Shaping a nanobody against a UPF0033 domain-containing protein

The starting design is a nanobody (VHH) that sits across a loop and the neighbouring helices of its target, a UPF0033 domain-containing protein. All structures and binding outcomes here are computed predictions, not assay measurements. Numbering runs sequentially along each chain rather than by an antibody scheme.

Target sequence: MAERQKIDARGAFCPGPLMELIAALKLASIGDEVDVWSSDKGSASDIPAWCAKVGHSVVETSEHDGYWSVVVRKAK

Starting nanobody: EVQLVESGGGLVQPGGSLRLSCAASGSVPDDTSKAWYRQAPGKGRELVAGIDHYGDLQYADSVKGRFTISRDNAKNTLYLQMNSLRPEDTAVYYCAFIRFDMDYEKLTEYWGQGTLVTVSS

Computed backbone of the complex, before any changes:
């Protein structure tokens, strides 16, 4: 069963939020999801770019008041 | 191989202004994020302002409207204009150049030695 983990990386600066995602995915099972919150616009761009390069899925993105949420599913 | 040297710190009265500079020697890749951090006595290091490798800016809430980060790519120099300074801005200010190489998944961080800013009446 897929599980969704939340990472609150608001307040961090690029590439901090991506680094937290990478660390979490190393411990995750294929199919697990990680929801990363960041308040810096660069991370909202970096996370999808990295996922596309390495082959993970971006399940959804959303913009909130003062932060972005990017949900990533481990695909490999 | 990148060396960062900060300058521009000093003693200033509340309400005053200072401009910090961070000169980088060596070759700085264009996918490098650049930021100013500060550390007050007895506290942790916190982000002040940053320019990511996409060119997007971020400021700590405590400095918005008072501080302006900028860069001169031709000189490999990062600046922080600090206006309306307050005693709580007193800290050692550090310049950081940080790059994550997505191809090799390698994080590289370069830090300066810091420059002291004291805001006191």
């Amino acid at each position: 069963m897929a599980e969704r983990q939340k990472i609150d990386a608001r307040g961090a600066f690029c590439p901090g939020p991506l680094m937290e995602l990478i660390a979490a995915l190393k411990l995750a099972s294929i199919g697990d999801e990680v929801d990363v919150w960041s308040s810096d616009k660069g991370s909202a761009s970096d996370i999808p770019a990295w996922c596309a390069k390495v082959g993970h899925s971006v399940v959804e993105t959303s913009e909130h008041d003062g932060y972005w949420s990017v949900v990533v599913r481990k695909a490999k | 191989e990148v060396q960062l040297v900060e300058s521009g710190g000093g003693l200033v009265q509340p309400g005053g202004s200072l401009r910090l500079s961070c000169a980088a020697s060596g070759s700085v890749p264009d996918d490098t994020s650049k930021a100013w951090y500060r550390q007050a006595p007895g506290k942790g290091r916190e982000l002040v302002a940053g320019i990511d490798h996409y060119g997007d800016l971020q400021y700590a809430d405590s400095v918005k409207g008072r501080f302006t980060i900028s860069r001169d790519n031709a000189k490999n120099t990062l600046y922080l204009q600090m206006n309306s300074l307050r005693p709580e801005d007193t800290a050692v200010y550090y310049c950081a150049f940080i790059r994550f190489d997505m191809d090799y998944e390698k994080l590289t961080e370069y830090w300066g030695q810091g420059t002291l800013v004291t805001v006191s009446s």

The binder's A35, L47, D52 and Q58 surround F13 in the target loop, while H53 and Y54 of CDR2 hydrogen-bond to target D46. In CDR3, F100 covers a hydrophobic patch formed by the target's P15, L18, M19 and I22, and M102 lies along a helix beside target W50.

Every mutation is in the nanobody. Each variant is compared with the best design so far, the parent sequence, and its mutations are kept only if it ranks better.

1. Problem: What does D52F do in CDR2? Solution: The variant ranks worse, and no reliable pose emerges. D52 touches target F13 and C14 and hydrogen-bonds to the backbone of target G42. Phenylalanine cannot make that side-chain bond and may be too bulky for the space.

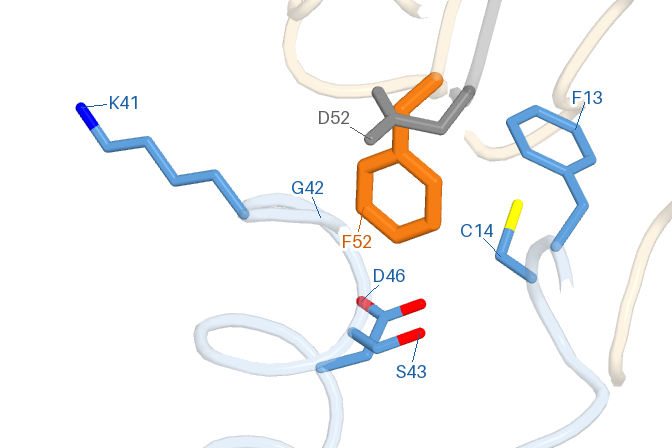
D52F near target F13, C14 and G42, with the old side chain gray, the new one orange and target residues blue. These views use one predicted model apiece and draw its polar contacts as dashes; the text counts only contacts that most of the models share.

2. Problem: How do Y54L in CDR2 and F100L in CDR3 fare together? Solution: This is a far poorer predicted binder, with no trustworthy placement on the target. Y54 gives up the hydroxyl that can bond to target D46, and F100 the ring that covers the hydrophobic patch. The pair cannot show which loss matters more.

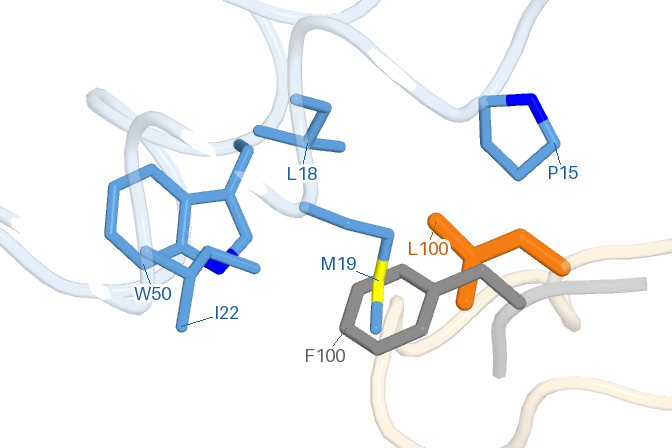
F100L beside target P15, L18, M19 and I22.

3. Problem: Does I98L in CDR3 make a difference? Solution: It is predicted to be neutral. The side chain trades target P15 for F13, and binder L107 picks up P15. Either hydrophobic isomer seems acceptable against this loop.

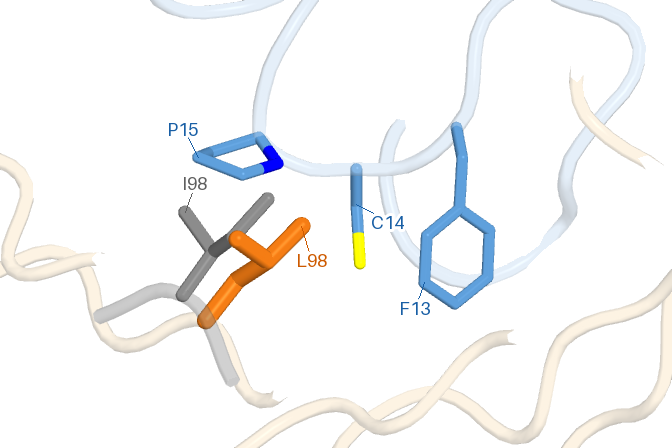
I98L with target F13, C14 and P15.

4. Problem: What happens with Y54P alone? Solution: The variant ranks about the same. Proline still touches target G42 but loses target S45 and D46, hydrogen bond included, while binder Q58 gains a bond to the backbone of target G11. The tyrosine's contacts appear dispensable, or at least replaceable.

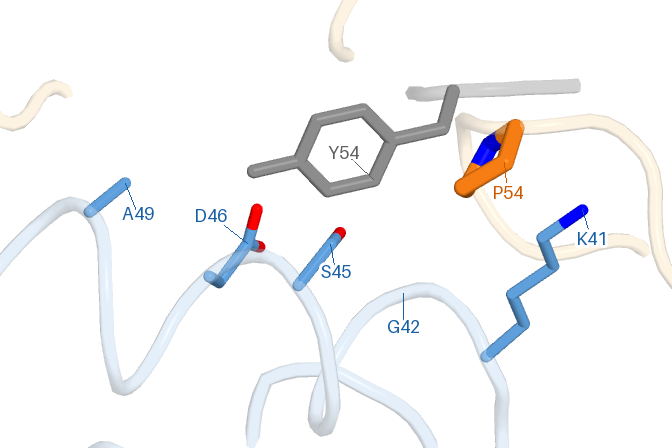
Y54P near target G42, S45 and D46.

5. Problem: What comes of pairing K34M in CDR1 with I51Y in CDR2? Solution: Predicted binding is essentially unchanged. Both original residues only graze target F13; the tyrosine does likewise, and the methionine makes no lasting contact. A new salt bridge between binder D56 and target K41 brings no evident gain.

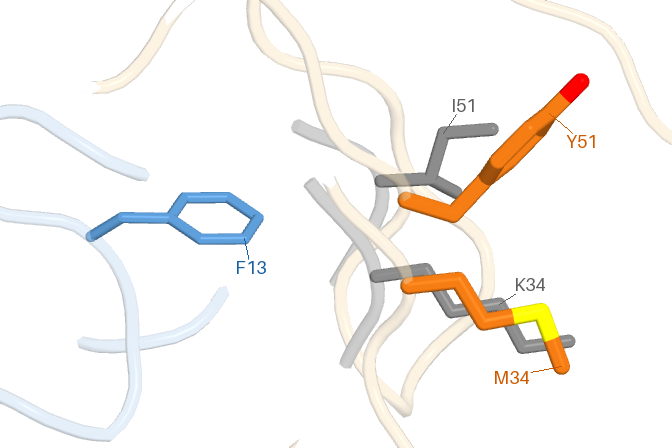
I51Y and K34M with target F13.

6. Problem: How does F100Y compare? Solution: It is predicted to be neutral. Tyrosine covers the same target residues as phenylalanine: P15, L18, M19 and I22. The patch seems to accept an added hydroxyl when the ring remains.

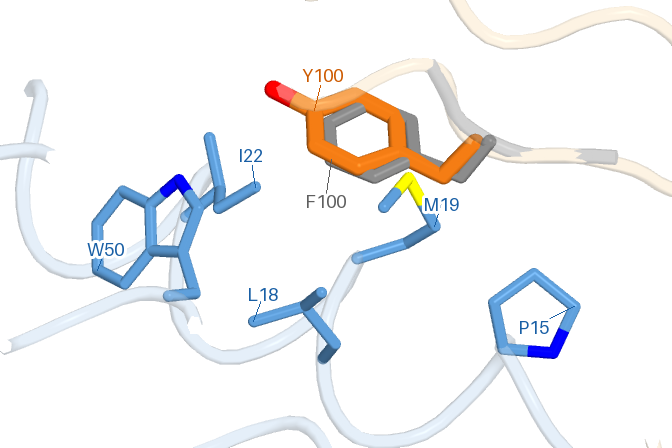
F100Y against target P15, L18, M19 and I22.

7. Problem: What about D56Q in CDR2 with F100M? Solution: The combination is expected to reduce affinity. Glutamine rests on target K41 as aspartate does, but methionine holds only target P15 and M19, releasing L18 and I22. Thinner coverage of the patch is a plausible cause, though neither mutation is tested alone.

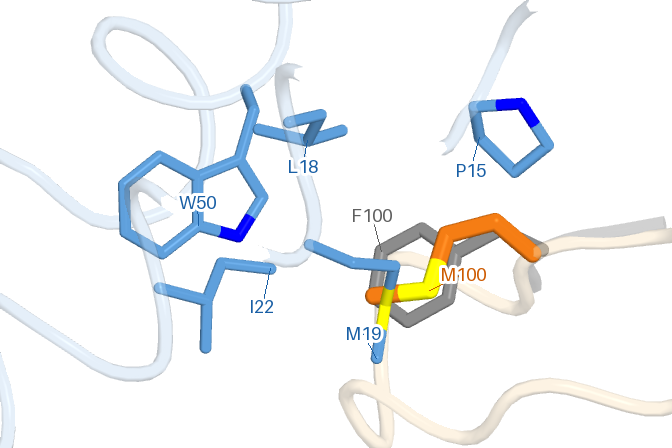
F100M beside target P15, L18, M19 and I22.

8. Problem: Does L107V in CDR3 change the ranking? Solution: The variant ranks level with the parent sequence. Valine keeps leucine's contact with target M19 and adds P15, so a smaller hydrophobic residue apparently serves as well.

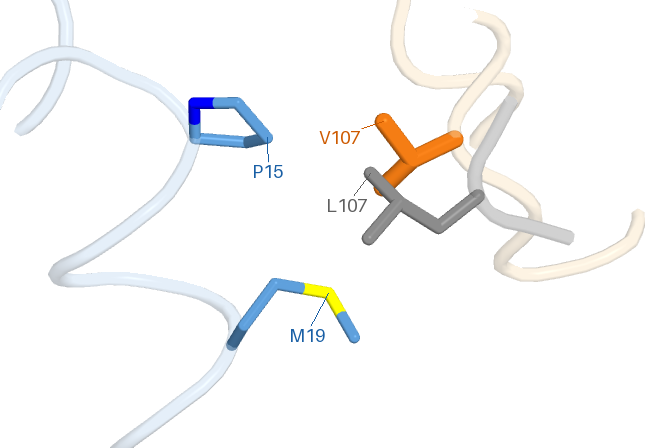
L107V with target P15 and M19.

9. Problem: What is the effect of I51F? Solution: It is predicted to be neutral. Like isoleucine and tyrosine, phenylalanine only brushes target F13, suggesting that this position contributes little directly.

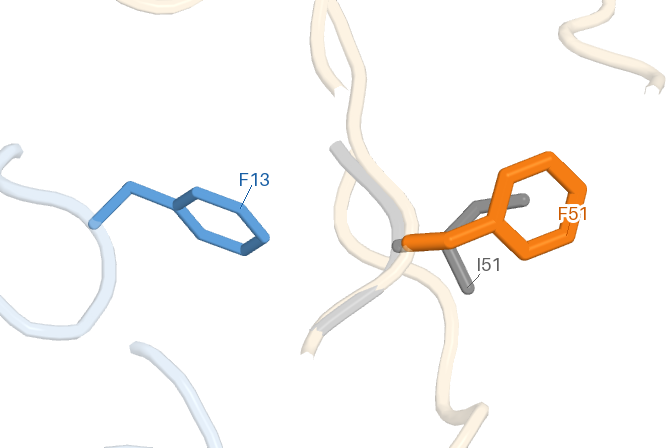
I51F near target F13.

10. Problem: How do E105G and L107D perform in CDR3? Solution: They are predicted to impair binding. Glycine loses the glutamate's hydrogen bond to target W50, and aspartate puts a charge where leucine meets the nonpolar target M19. Either could be costly, as could glycine's added flexibility.

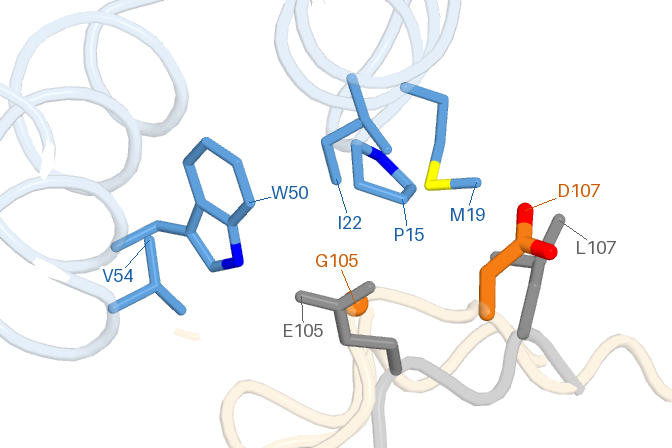
L107D and E105G near target M19, I22 and W50.

11. Problem: What follows from S33G in CDR1 plus F100I? Solution: The variant is a poorer predicted binder. Position 33 has little contact with the target loop before or after, but isoleucine retains only target P15 from the patch. Binder D52 also loses its bond to target G42. The missing ring may contribute, but the mutations are not separated here.

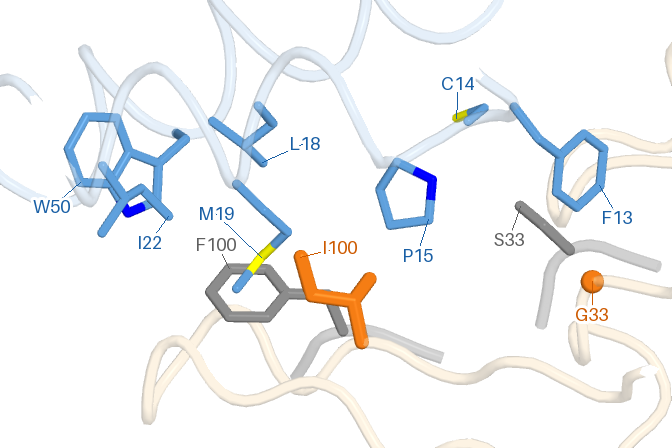
F100I and S33G with target F13, C14, P15, L18, M19 and I22.

12. Problem: And S33Y combined with M102S in CDR3? Solution: It ranks far worse and cannot be placed with confidence. Serine is too short to match methionine's reach across target D46, A49, W50 and K53, while tyrosine may crowd target F13 and C14. Either or both could be responsible.

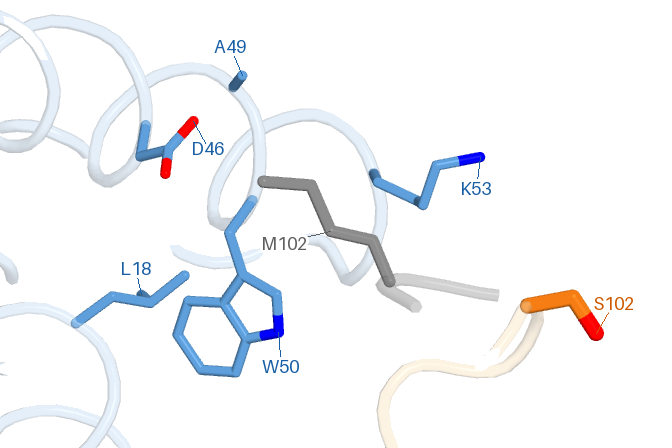
M102S, laid onto the earlier design's pose, near target D46, A49, W50 and K53.

13. Problem: What does D56N do by itself? Solution: It is predicted to improve binding and joins the parent sequence. Asparagine rests on target K41 just as aspartate does. An unfavorable approach between binder D52 and target D40, both negative, disappears, but it also does so in several neutral variants. Less negative charge near target D40 may help, although the contacts offer no clear explanation.

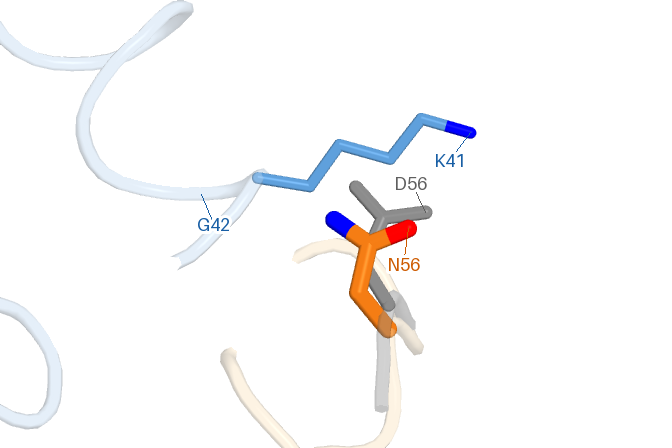
D56N beside target K41 and G42.

14. Problem: How does F100I behave alone? Solution: It is predicted to be deleterious. Isoleucine touches target P15, L18 and M19 but not I22, and binder E105 loses its bond to target W50. With the mutation isolated, the likely lesson is that a broad ring fits this patch better than a short, branched chain.

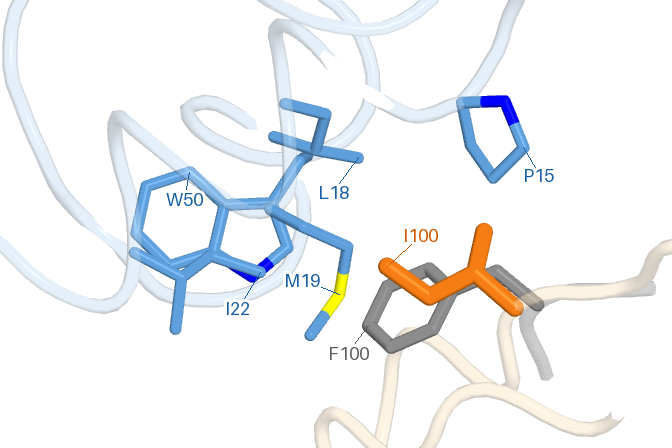
F100I against target P15, L18, M19, I22 and W50.

15. Problem: Does D103E in CDR3 matter? Solution: The variant ranks about the same. Aspartate forms a salt bridge with target K53, which the longer glutamate hardly contacts. That bridge seems to add little.

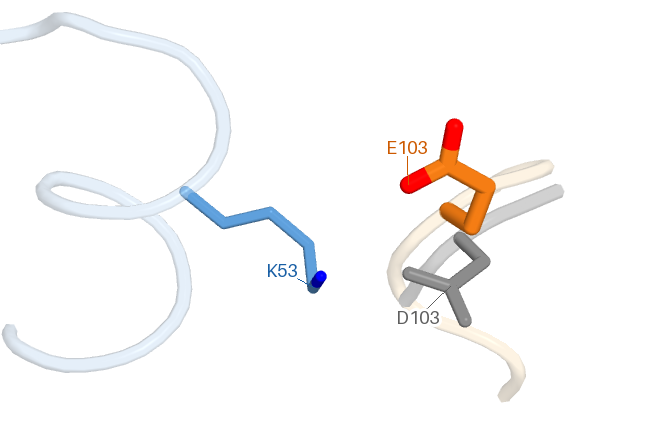
D103E with target K53.

16. Problem: What do G50F and D52N do together in CDR2? Solution: They are expected to reduce affinity greatly, and the pose becomes uncertain. G50 lies at the edge of target F13, where a ring might clash. Asparagine keeps D52's size but could alter its bond to the backbone of target G42. Their separate effects are unknown.

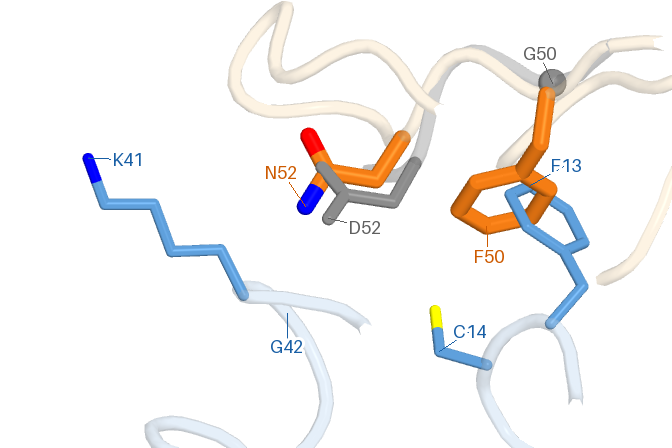
D52N and G50F, laid onto the earlier design's pose, near target F13, C14 and G42.

17. Problem: How does H53K fare in CDR2? Solution: It is predicted to be neutral. Histidine's hydrogen bond to target D46 becomes a salt bridge from lysine. Either polar partner appears to suit that acid, and the full charge brings no evident advantage.

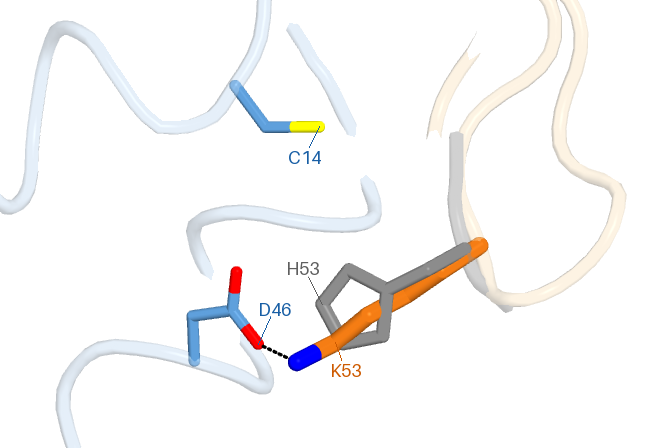
H53K near target C14 and D46.

18. Problem: What results from S33N with Q58M in CDR2? Solution: The variant is a better predicted binder, and both mutations enter the parent sequence. Asparagine extends serine's contact with target F13 to C14. Methionine gives up glutamine's bond to the backbone of target A12 but lies against target G11, A12, F13 and D40. Fuller packing around the loop may explain the gain, even with binder D52 again close to target D40, but neither mutation can be credited alone.

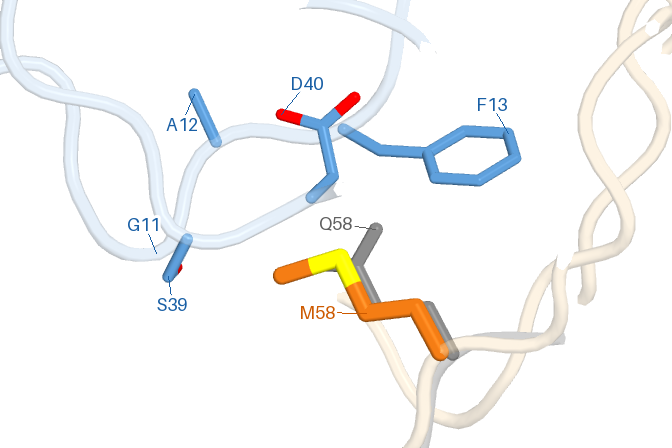
Q58M against target G11, A12, F13 and D40.

19. Problem: What about A35K in CDR1 with Y54I? Solution: The pair ranks far worse. Lysine stays on target F13 and gains a bond to the backbone of target C14, but binder N33, D52 and M58 each lose a contact with that loop. Isoleucine keeps target G42 and trades S45 and D46 for K41. Since Y54P sheds the same contacts without penalty, a long, charged residue replacing alanine beside F13 is the likelier culprit, though this is not isolated.

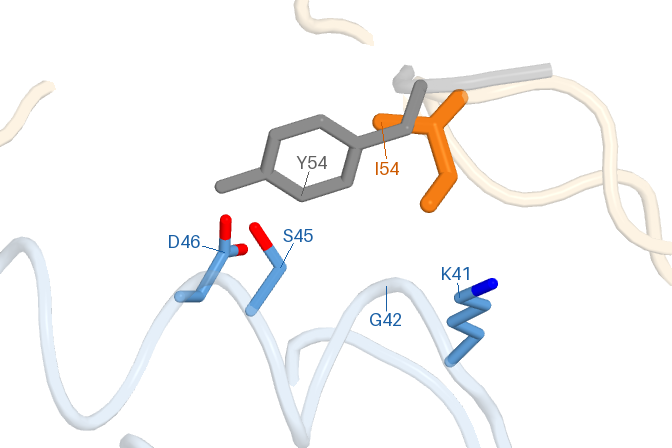
Y54I near target K41, G42, S45 and D46.

The best design overall is variant 18, carrying S33N, D56N and Q58M. It ranks far better than the start, and its predicted interface is moderately confident.

Final nanobody: EVQLVESGGGLVQPGGSLRLSCAASGSVPDDTNKAWYRQAPGKGRELVAGIDHYGNLMYADSVKGRFTISRDNAKNTLYLQMNSLRPEDTAVYYCAFIRFDMDYEKLTEYWGQGTLVTVSS

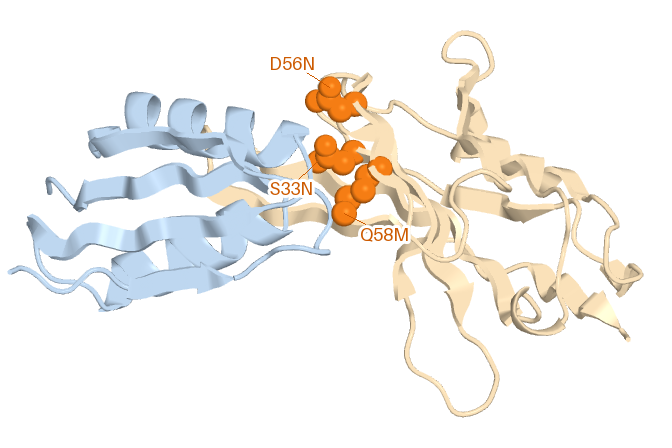
The final complex, with the target pale blue, the binder pale orange and side chains that differ from the start as orange spheres.

The predictions favor a binder that fits closely around target F13 and covers the hydrophobic patch beside it. For the patch, they favor an aromatic ring at binder position 100, phenylalanine or tyrosine, flanked by aliphatic residues at 98 and 107. Around the loop they favor N33 and M58 as a pair, with asparagine over aspartate at nearby 56. D52, with its bond to the target backbone, and the long, nonpolar M102 beside target W50 are best retained, although the evidence for M102 comes from a double mutation. Binder positions 34, 51, 53 and 103 tolerate the changes tried, and 54 accepts proline.

The clearest things to avoid are phenylalanine at 52 and isoleucine at 100. Paired mutations also argue, less firmly, against other aliphatic residues at 100, bulky residues at 33, 35 or 50, and glycine at 105 with a charge at 107. None of the new salt bridges improves predicted binding, so this target appears to reward close packing more than added charge pairs.